Reshaping a nanobody interface against a DUF5615 protein

The starting design is a nanobody that sits with all three CDR loops against a helix near the C-terminus of its target, a DUF5615 domain-containing protein from Thermoprotei.

Target: MHRVRLVFDIPCIGFARRYKRVLEAKGIEVIIPSDGVARHDLSLHAYAVSRNAIVVTTDKRFPDPKIVLPMYTKEGKKPKYEKWHTALMKELRRLRAGFNATDKSDPFHY

Starting nanobody: EVQLQASGGGLVQAGGSLRLSCAASGSNFRVYAMAWYRQSPGKERELVAKSSALFTYYADSVKGRFTISNDAAKNTVDLQMNSLKPEDTAVYYCNAVVSDADDPDGDLYHVWGQGTQVTVSS

Backbone model:
Amino acid sequence: MHRVRLVFDIPCIGFARRYKRVLEAKGIEVIIPSDGVARHDLSLHAYAVSRNAIVVTTDKRFPDPKIVLPMYTKEGKKPKYEKWHTALMKELRRLRAGFNATDKSDPFHY
Amino acid sequence: EVQLQASGGGLVQAGGSLRLSCAASGSNFRVYAMAWYRQSPGKERELVAKSSALFTYYADSVKGRFTISNDAAKNTVDLQMNSLKPEDTAVYYCNAVVSDADDPDGDLYHVWGQGTQVTVSS
Repeated sequence: MHRVRLVFDIPCIGFARRYKRVLEAKGIEVIIPSDGVARHDLSLHAYAVSRNAIVVTTDKRFPDPKIVLPMYTKEGKKPKYEKWHTALMKELRRLRAGFNATDKSDPFHY
Repeated sequence: EVQLQASGGGLVQAGGSLRLSCAASGSNFRVYAMAWYRQSPGKERELVAKSSALFTYYADSVKGRFTISNDAAKNTVDLQMNSLKPEDTAVYYCNAVVSDADDPDGDLYHVWGQGTQVTVSS
């Protein structure tokens, strides 16, 4: 009912493979699209929508809904995957908080 | 400042269909969820359906008849209302939960649209 599905853009596929078991243990479905689907932003977006999934990307201009992971640290280096995991989990918590924020009597947990 | 514009209400016969639309506009905001509420005369406002990038909710009274669709790229939410009953007669309100787009830790707050009347005749 409330299963989170994530589709990973090409720059994030290495992270997705490394963290797949960690994310699945938290009830998150990890989807790594075929190369043909991932090649174009509109194709990847449409694929994610059809699966009720959110695209995880480094591209701030990717169509919403999306989760954007930072491409560089403040020092201009590629972030370690542990940093991406932290950023992803923070964003998922905010998305859940936004859905739950409107009504304490909300029967969201169906 | 975020504003919601709702449209699509009206009069319809029982068993008919209507589609409500709502668009959020403004500058420098991010939408976390959008919802439809309704209020019938003499009753409290009730949540009808809510949608976000992750989750969807329907009230039991509308499950299987109403479908919420969220287009996050356009900041719009639609409510397709099929098999309408006289009991669905109400003023329908769009709601969005938003934050300042430049503040990733910023407060989440509600924005309400003006109501749109839906009347279902028997």

All structures and outcomes here come from computation, not from experimental measurement. Residues are numbered sequentially along each chain, not by an antibody scheme.

In CDR1, R30 forms a salt bridge with target E91, while Y32 hydrogen-bonds to target R94 and rests against L95. In CDR2, K50, S52 and F55 gather around target F99, and A53 and L54 cover a nonpolar patch of target V4, I54, P65 and L95. CDR3 follows the target helix from K90 to just past its end at A101, and framework A72 meets target D64 and P65. Each trial modifies the best design so far, called the template, and is compared with it.

Trial 1 substitutes Y to F at position 58, and predicted affinity is essentially unchanged. Neither ring makes steady contact with the target from this CDR2 position, so the hydroxyl probably has little to contribute. The starting design remains the template.

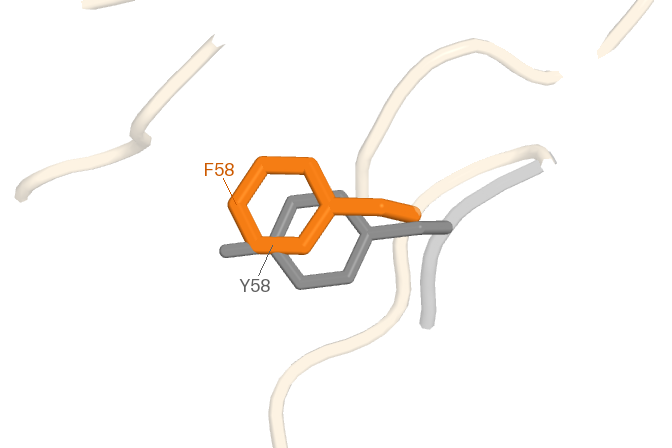
Y to F at position 58, with the old side chain gray and the new one orange; target residues, blue in other close-ups, are too distant to be drawn. Each close-up shows one of several predicted models, with close polar atoms joined by dashes; the description keeps to bonds found in a majority of the models.

Trial 2 combines Y to W at position 57 with D to E at position 103, and comes out level in the prediction. Either aromatic residue only grazes target F99, and the glutamate gives up a marginal contact with target R94. Both positions appear peripheral, and neither substitution is kept.

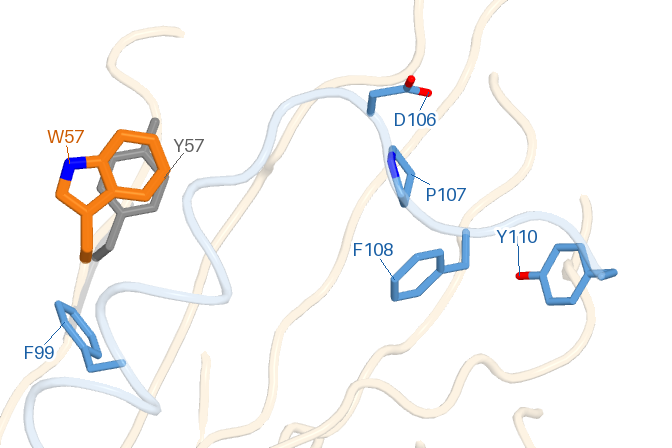
Y to W at position 57, with target F99, D106, P107, F108 and Y110.

Trial 3, K to Y at position 50, is predicted to destabilize the complex severely. The lysine lies against target F99 and hydrogen-bonds to its backbone; with tyrosine, the nanobody cannot be placed reliably. A rigid ring probably cannot reproduce the fit of a flexible chain ending in an amine. K50 stays.

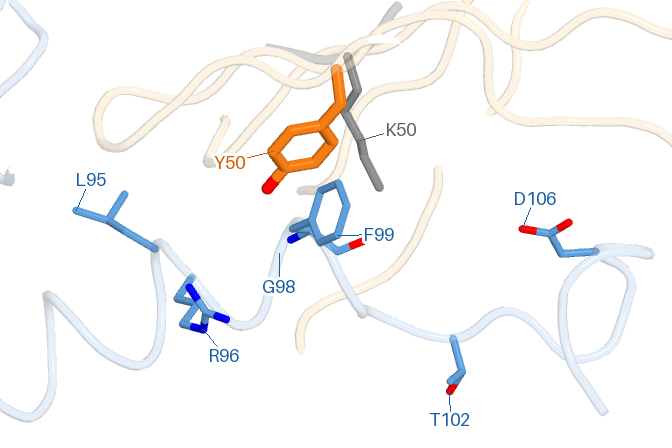
K to Y at position 50, with target L95, R96, G98 and F99.

Trial 4 makes three substitutions: Y to D at position 32, K to R at position 50 and L to I at position 54. Predicted affinity is far lower, and the set is discarded. The original residues engage target R94, F99 and the nonpolar patch, respectively, whereas the variant has no dependable binding geometry. Losing the ring or reshaping either CDR2 side chain could be responsible.

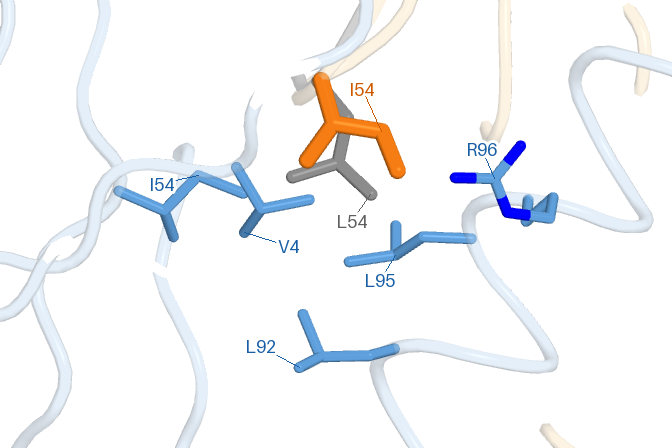
L to I at position 54, overlaid on the template's pose, with target V4, I54, L92, L95 and R96.

Trial 5 introduces R to H at position 30, S to T at position 52 and A to L at position 53, and comes out far behind in the prediction. Histidine is unlikely to preserve the salt bridge to target E91, and the larger CDR2 residues may crowd target F99, I54 and P65. The variant's placement is too uncertain to separate these possibilities, and the template stands.

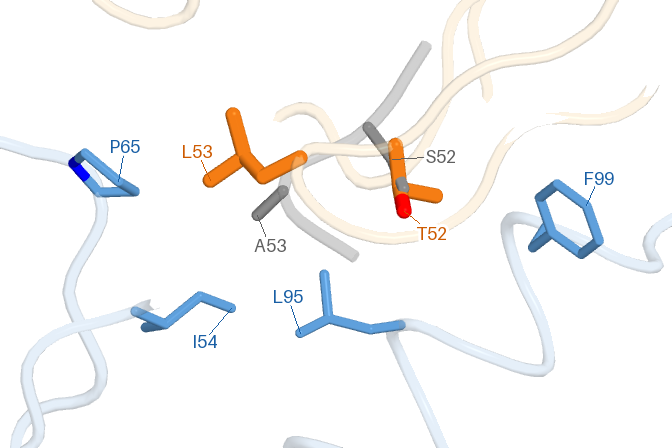
A to L at position 53 and S to T at position 52, with target I54, P65, L95 and F99.

Trial 6 changes P to R at position 104, with no appreciable predicted effect. Both residues hydrogen-bond to target R94 through their own backbone, which may explain why such different side chains serve equally well. The template keeps proline.

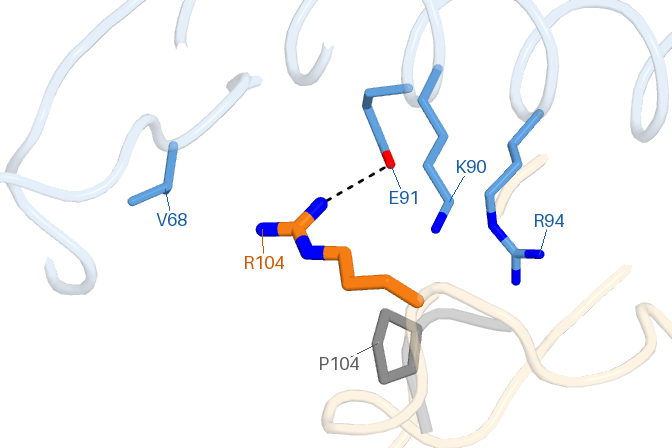
P to R at position 104, with target V68, K90, E91 and R94.

Trial 7 pairs L to F at position 108 with H to Q at position 110, giving a predicted gain. Where leucine meets target A97, phenylalanine spreads across R94, A97 and G98. The small alanine and glycine plausibly leave room for a flat ring against the helix. Glutamine replaces histidine's contact with target A101 by a hydrogen bond to its backbone, and also touches target D103. Binder Y32 now reaches target G98 as well. Either substitution may supply the gain, and both enter the template.

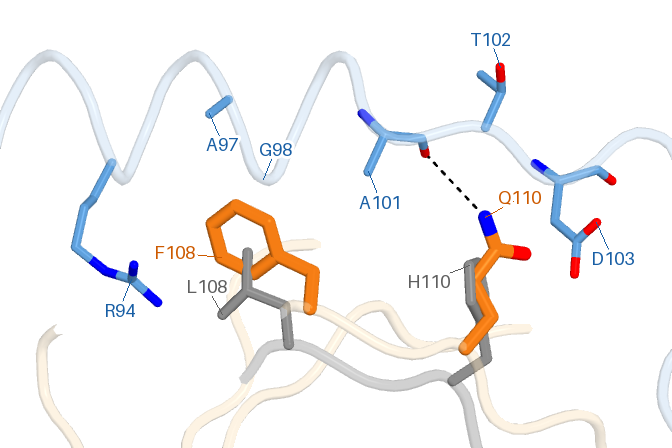
L to F at position 108 and H to Q at position 110, with target R94, A97, G98, A101 and D103.

Trial 8 tests R to G at position 30, Y to F at position 32 and A to L at position 53. Together they are expected to reduce affinity sharply, and none is kept. No reliable complex emerges. Glycine cannot form the salt bridge to target E91, phenylalanine lacks the hydroxyl that probably bonds to target R94, and leucine adds bulk near target P65; any of these may contribute.

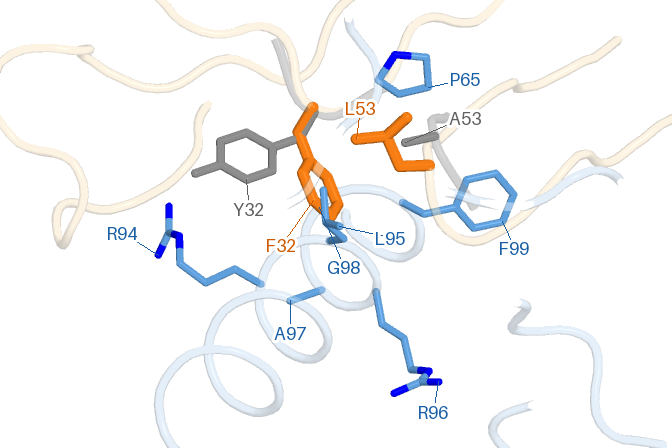
Y to F at position 32 and A to L at position 53, overlaid on the template's pose, with target P65 and R94 through F99.

Trial 9, K to V at position 50 with T to W at position 56, brings a large predicted loss. The original threonine only brushes target F99, and the variant's contacts cannot be assigned. Valine cannot supply the lysine's hydrogen bond to the F99 backbone, an explanation consistent with trial 3, although the bulky tryptophan may also interfere. Both are dropped.

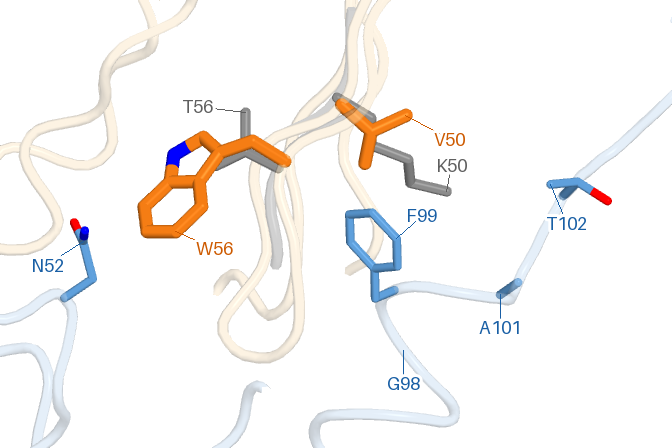
K to V at position 50 and T to W at position 56, overlaid on the template's pose, with target N52, G98, F99 and A101.

Trial 10 substitutes F to R at position 55, and predicted affinity is higher. In the template, phenylalanine contacts target V4, R96 and F99; arginine instead lies along H2 and F99. Elsewhere, binder L54 gains contact with target R96, R30 hydrogen-bonds to the backbone of target K66, and framework A73 forms a backbone-to-backbone hydrogen bond with target D64. The benefit may therefore come from a small resettling of the nanobody. R55 is carried forward.

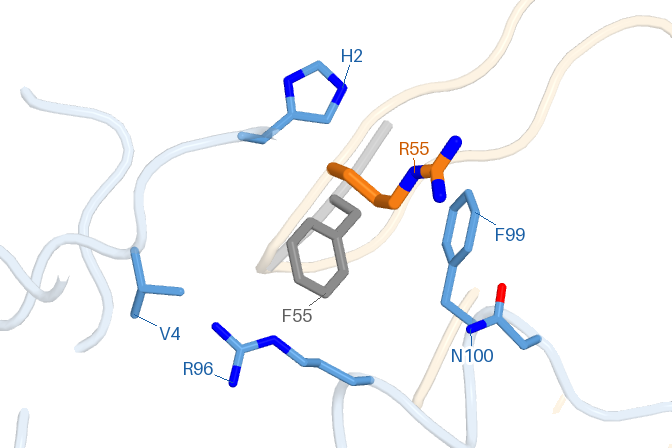
F to R at position 55, with target H2, V4, R96, F99 and N100.

Trial 11 combines R to H at position 30, S to E at position 99 and F to S at position 108, and is predicted to destabilize the complex greatly. Its binding geometry is unresolved. Serine is probably too small to replace the ring across target R94, A97, G98 and A101, and histidine puts the bonds to target E91 and K66 at risk. The effect of glutamate near target R94 cannot be isolated. The template is unchanged.

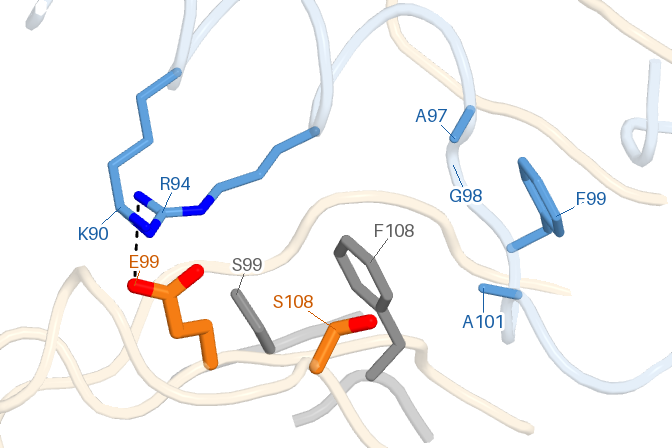
F to S at position 108 and S to E at position 99, with target K90, R94, A97, G98 and A101.

In trial 12, L to S at position 54 and G to V at position 106 come out far behind in the prediction and are rejected. The variant finds no trustworthy position. Serine would likely leave target V4, I54, L95 and R96 poorly covered, while valine may strain the loop where glycine's backbone bonds to target R94.

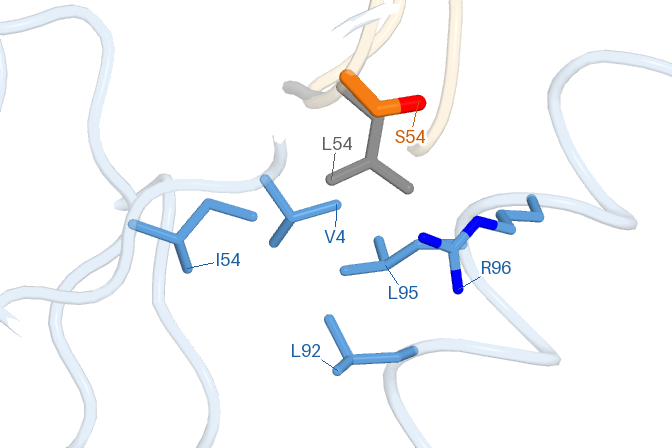
L to S at position 54, overlaid on the template's pose, with target V4, I54, L92, L95 and R96.

Trial 13 makes A to L at position 53, G to Y at position 106 and Y to D at position 109. Predicted affinity is lower, so the template stands. Leucine adds target L95 to its contacts, tyrosine preserves the backbone bond to target R94, and aspartate loses a faint contact with target D103. Binder R55 gains target M1, but L54 separates from target I54 and F108 from target A101. The added bulk can evidently be accommodated, perhaps at the expense of neighboring contacts.

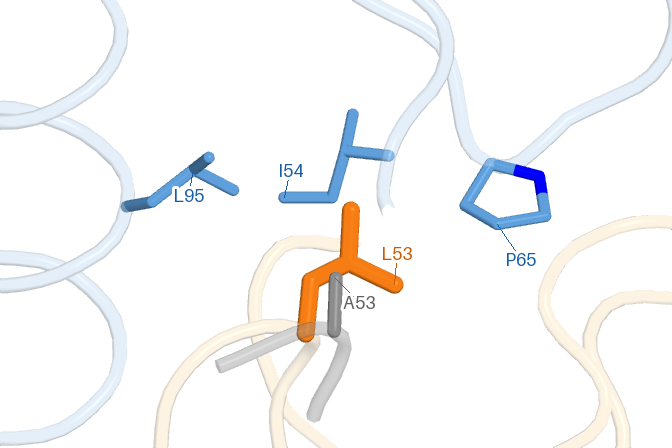
A to L at position 53, with target I54, P65 and L95.

Trial 14 joins T to N at position 56 with Y to T at position 109, leaving predicted affinity about the same. Asparagine skims target F99 in addition to H2, and threonine has no steady partner. Binder L54 again loses target I54, suggesting that this loss alone does not explain trial 13. Neither substitution is adopted.

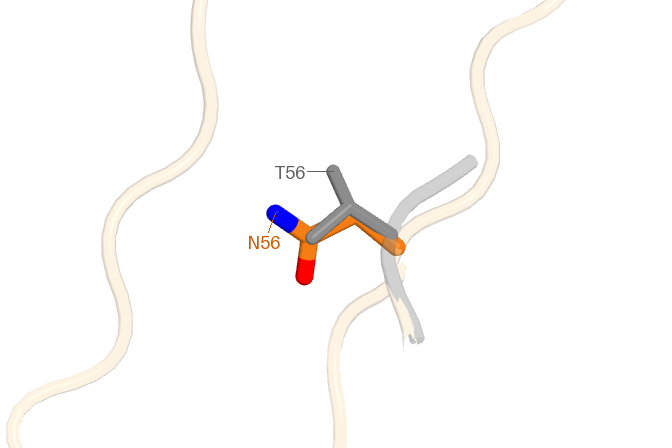
T to N at position 56, with no target residue near enough to be drawn.

Trial 15 introduces S to P at position 52, V to A at position 97 and Q to H at position 110, for a large predicted loss. The original residues touch target F99, G98 and D103, respectively; the new contacts are uncertain. Since the starting design accommodates H110, suspicion falls on proline distorting CDR2 or alanine leaving a gap. All three are discarded.

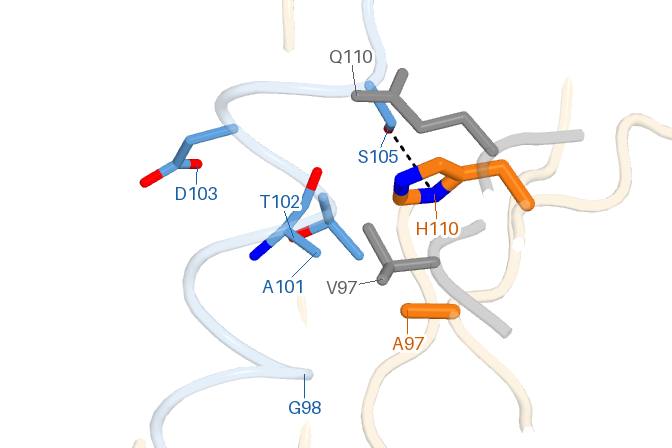
Q to H at position 110 and V to A at position 97, with target G98, A101, T102 and D103.

Trial 16 tests Y to D at position 32, S to D at position 52 and Y to R at position 109. The set is expected to reduce affinity greatly and is not kept. No clear binding arrangement remains. Plausible causes are removing the ring from target R94, L95 and G98, and placing a charge beside the nonpolar target F99.

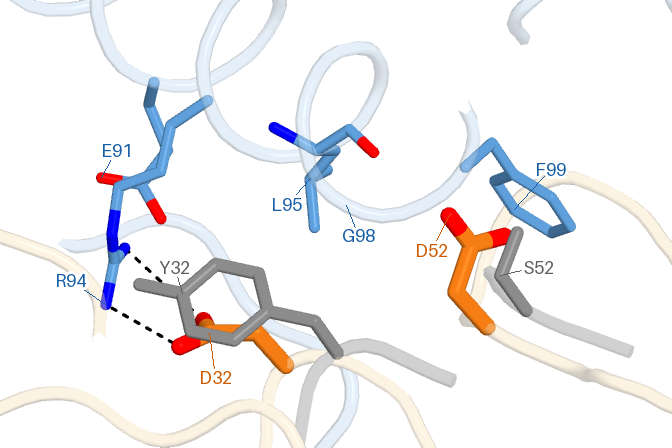
Y to D at position 32 and S to D at position 52, with target E91, R94, L95, G98 and F99.

Trial 17 combines S to G at position 52, R to G at position 55 and V to T at position 97, and comes out ahead in the prediction. The glycines retain only light contact around target F99 and H2, as does threonine at target G98. Binder A53 gains target L95, while R30 loses its bond to target K66. These contacts do not readily explain the gain, though glycine may let CDR2 settle more comfortably. All three join the template.

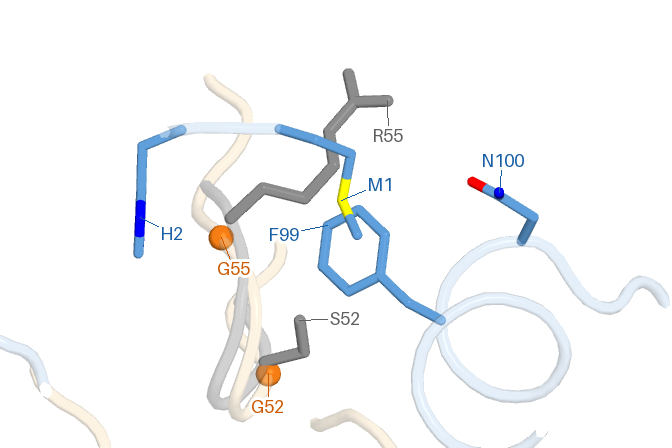
R to G at position 55 and S to G at position 52, with target M1, H2, F99 and N100.

Trial 18 makes T to Y at position 97, P to L at position 104 and G to F at position 106. Predicted affinity is far lower, and the template is retained. The variant cannot be positioned with confidence. Backbone bonds to target R94 survive large side chains at positions 104 and 106 in trials 6 and 13, so tyrosine crowding target G98 is a reasonable, unproven explanation.

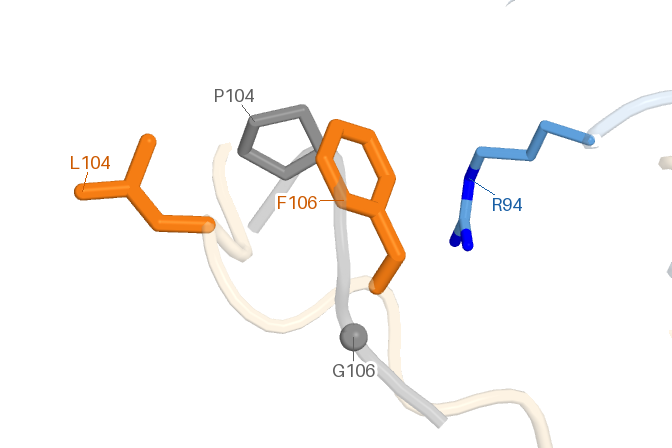
G to F at position 106 and P to L at position 104, overlaid on the template's pose, with target R94.

Trial 19, Q to R at position 110, is neutral in the prediction. Glutamine by now only skirts target A101 and T102. Arginine does likewise and approaches target D106 without forming a salt bridge, so Q110 stays.

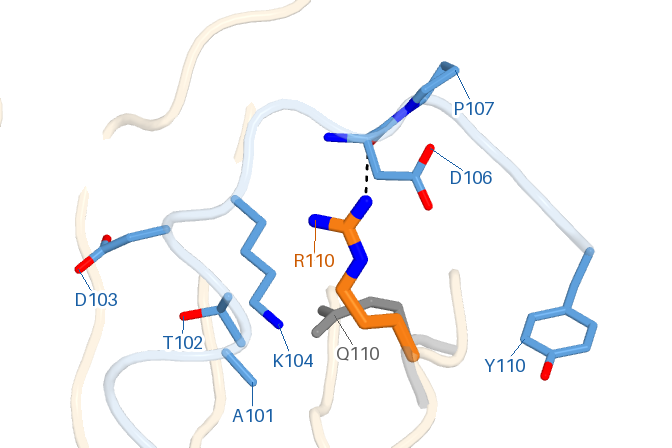
Q to R at position 110, with target A101, T102, D103 and D106.

The best design overall comes from trial 17 and finishes far ahead of the start in the prediction, with a confidently modelled interface. It differs from the start by G52, G55, T97, F108 and Q110.

Final nanobody: EVQLQASGGGLVQAGGSLRLSCAASGSNFRVYAMAWYRQSPGKERELVAKSGALGTYYADSVKGRFTISNDAAKNTVDLQMNSLKPEDTAVYYCNATVSDADDPDGDFYQVWGQGTQVTVSS

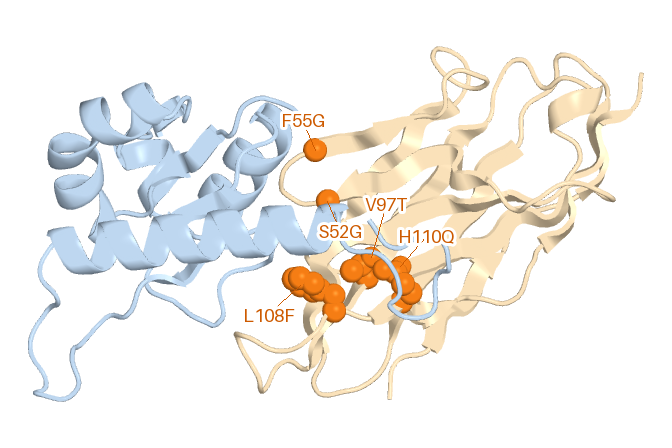
The final complex, with the target pale blue, the binder pale orange and side chains that differ from the start as orange spheres.

The predictions favor a binder that covers the target helix with aromatic rings, Y32 and F108, and fills the adjacent nonpolar patch with a small A53 and a larger aliphatic L54. Polar contacts surround this core. Binder R30 and D105 pair with target E91 and K90, while Y32, S99 and the backbone at positions 104 and 106 hydrogen-bond to target R94. Framework A72 and A73 rest at target D64. Lysine at position 50, bonded to the backbone of target F99, has the most direct support, since every variant replacing it fares far worse, including a single substitution.

The predictions also favor compact residues at binder positions 52 and 97, and do not require a ring at 55. They disfavor bulk at 53, small polar replacements at 32, 54 or 108, and loss of R30, although these warnings rest on combined substitutions. Modest changes at the edge, at positions 56 to 58 and 109, offer little predicted benefit.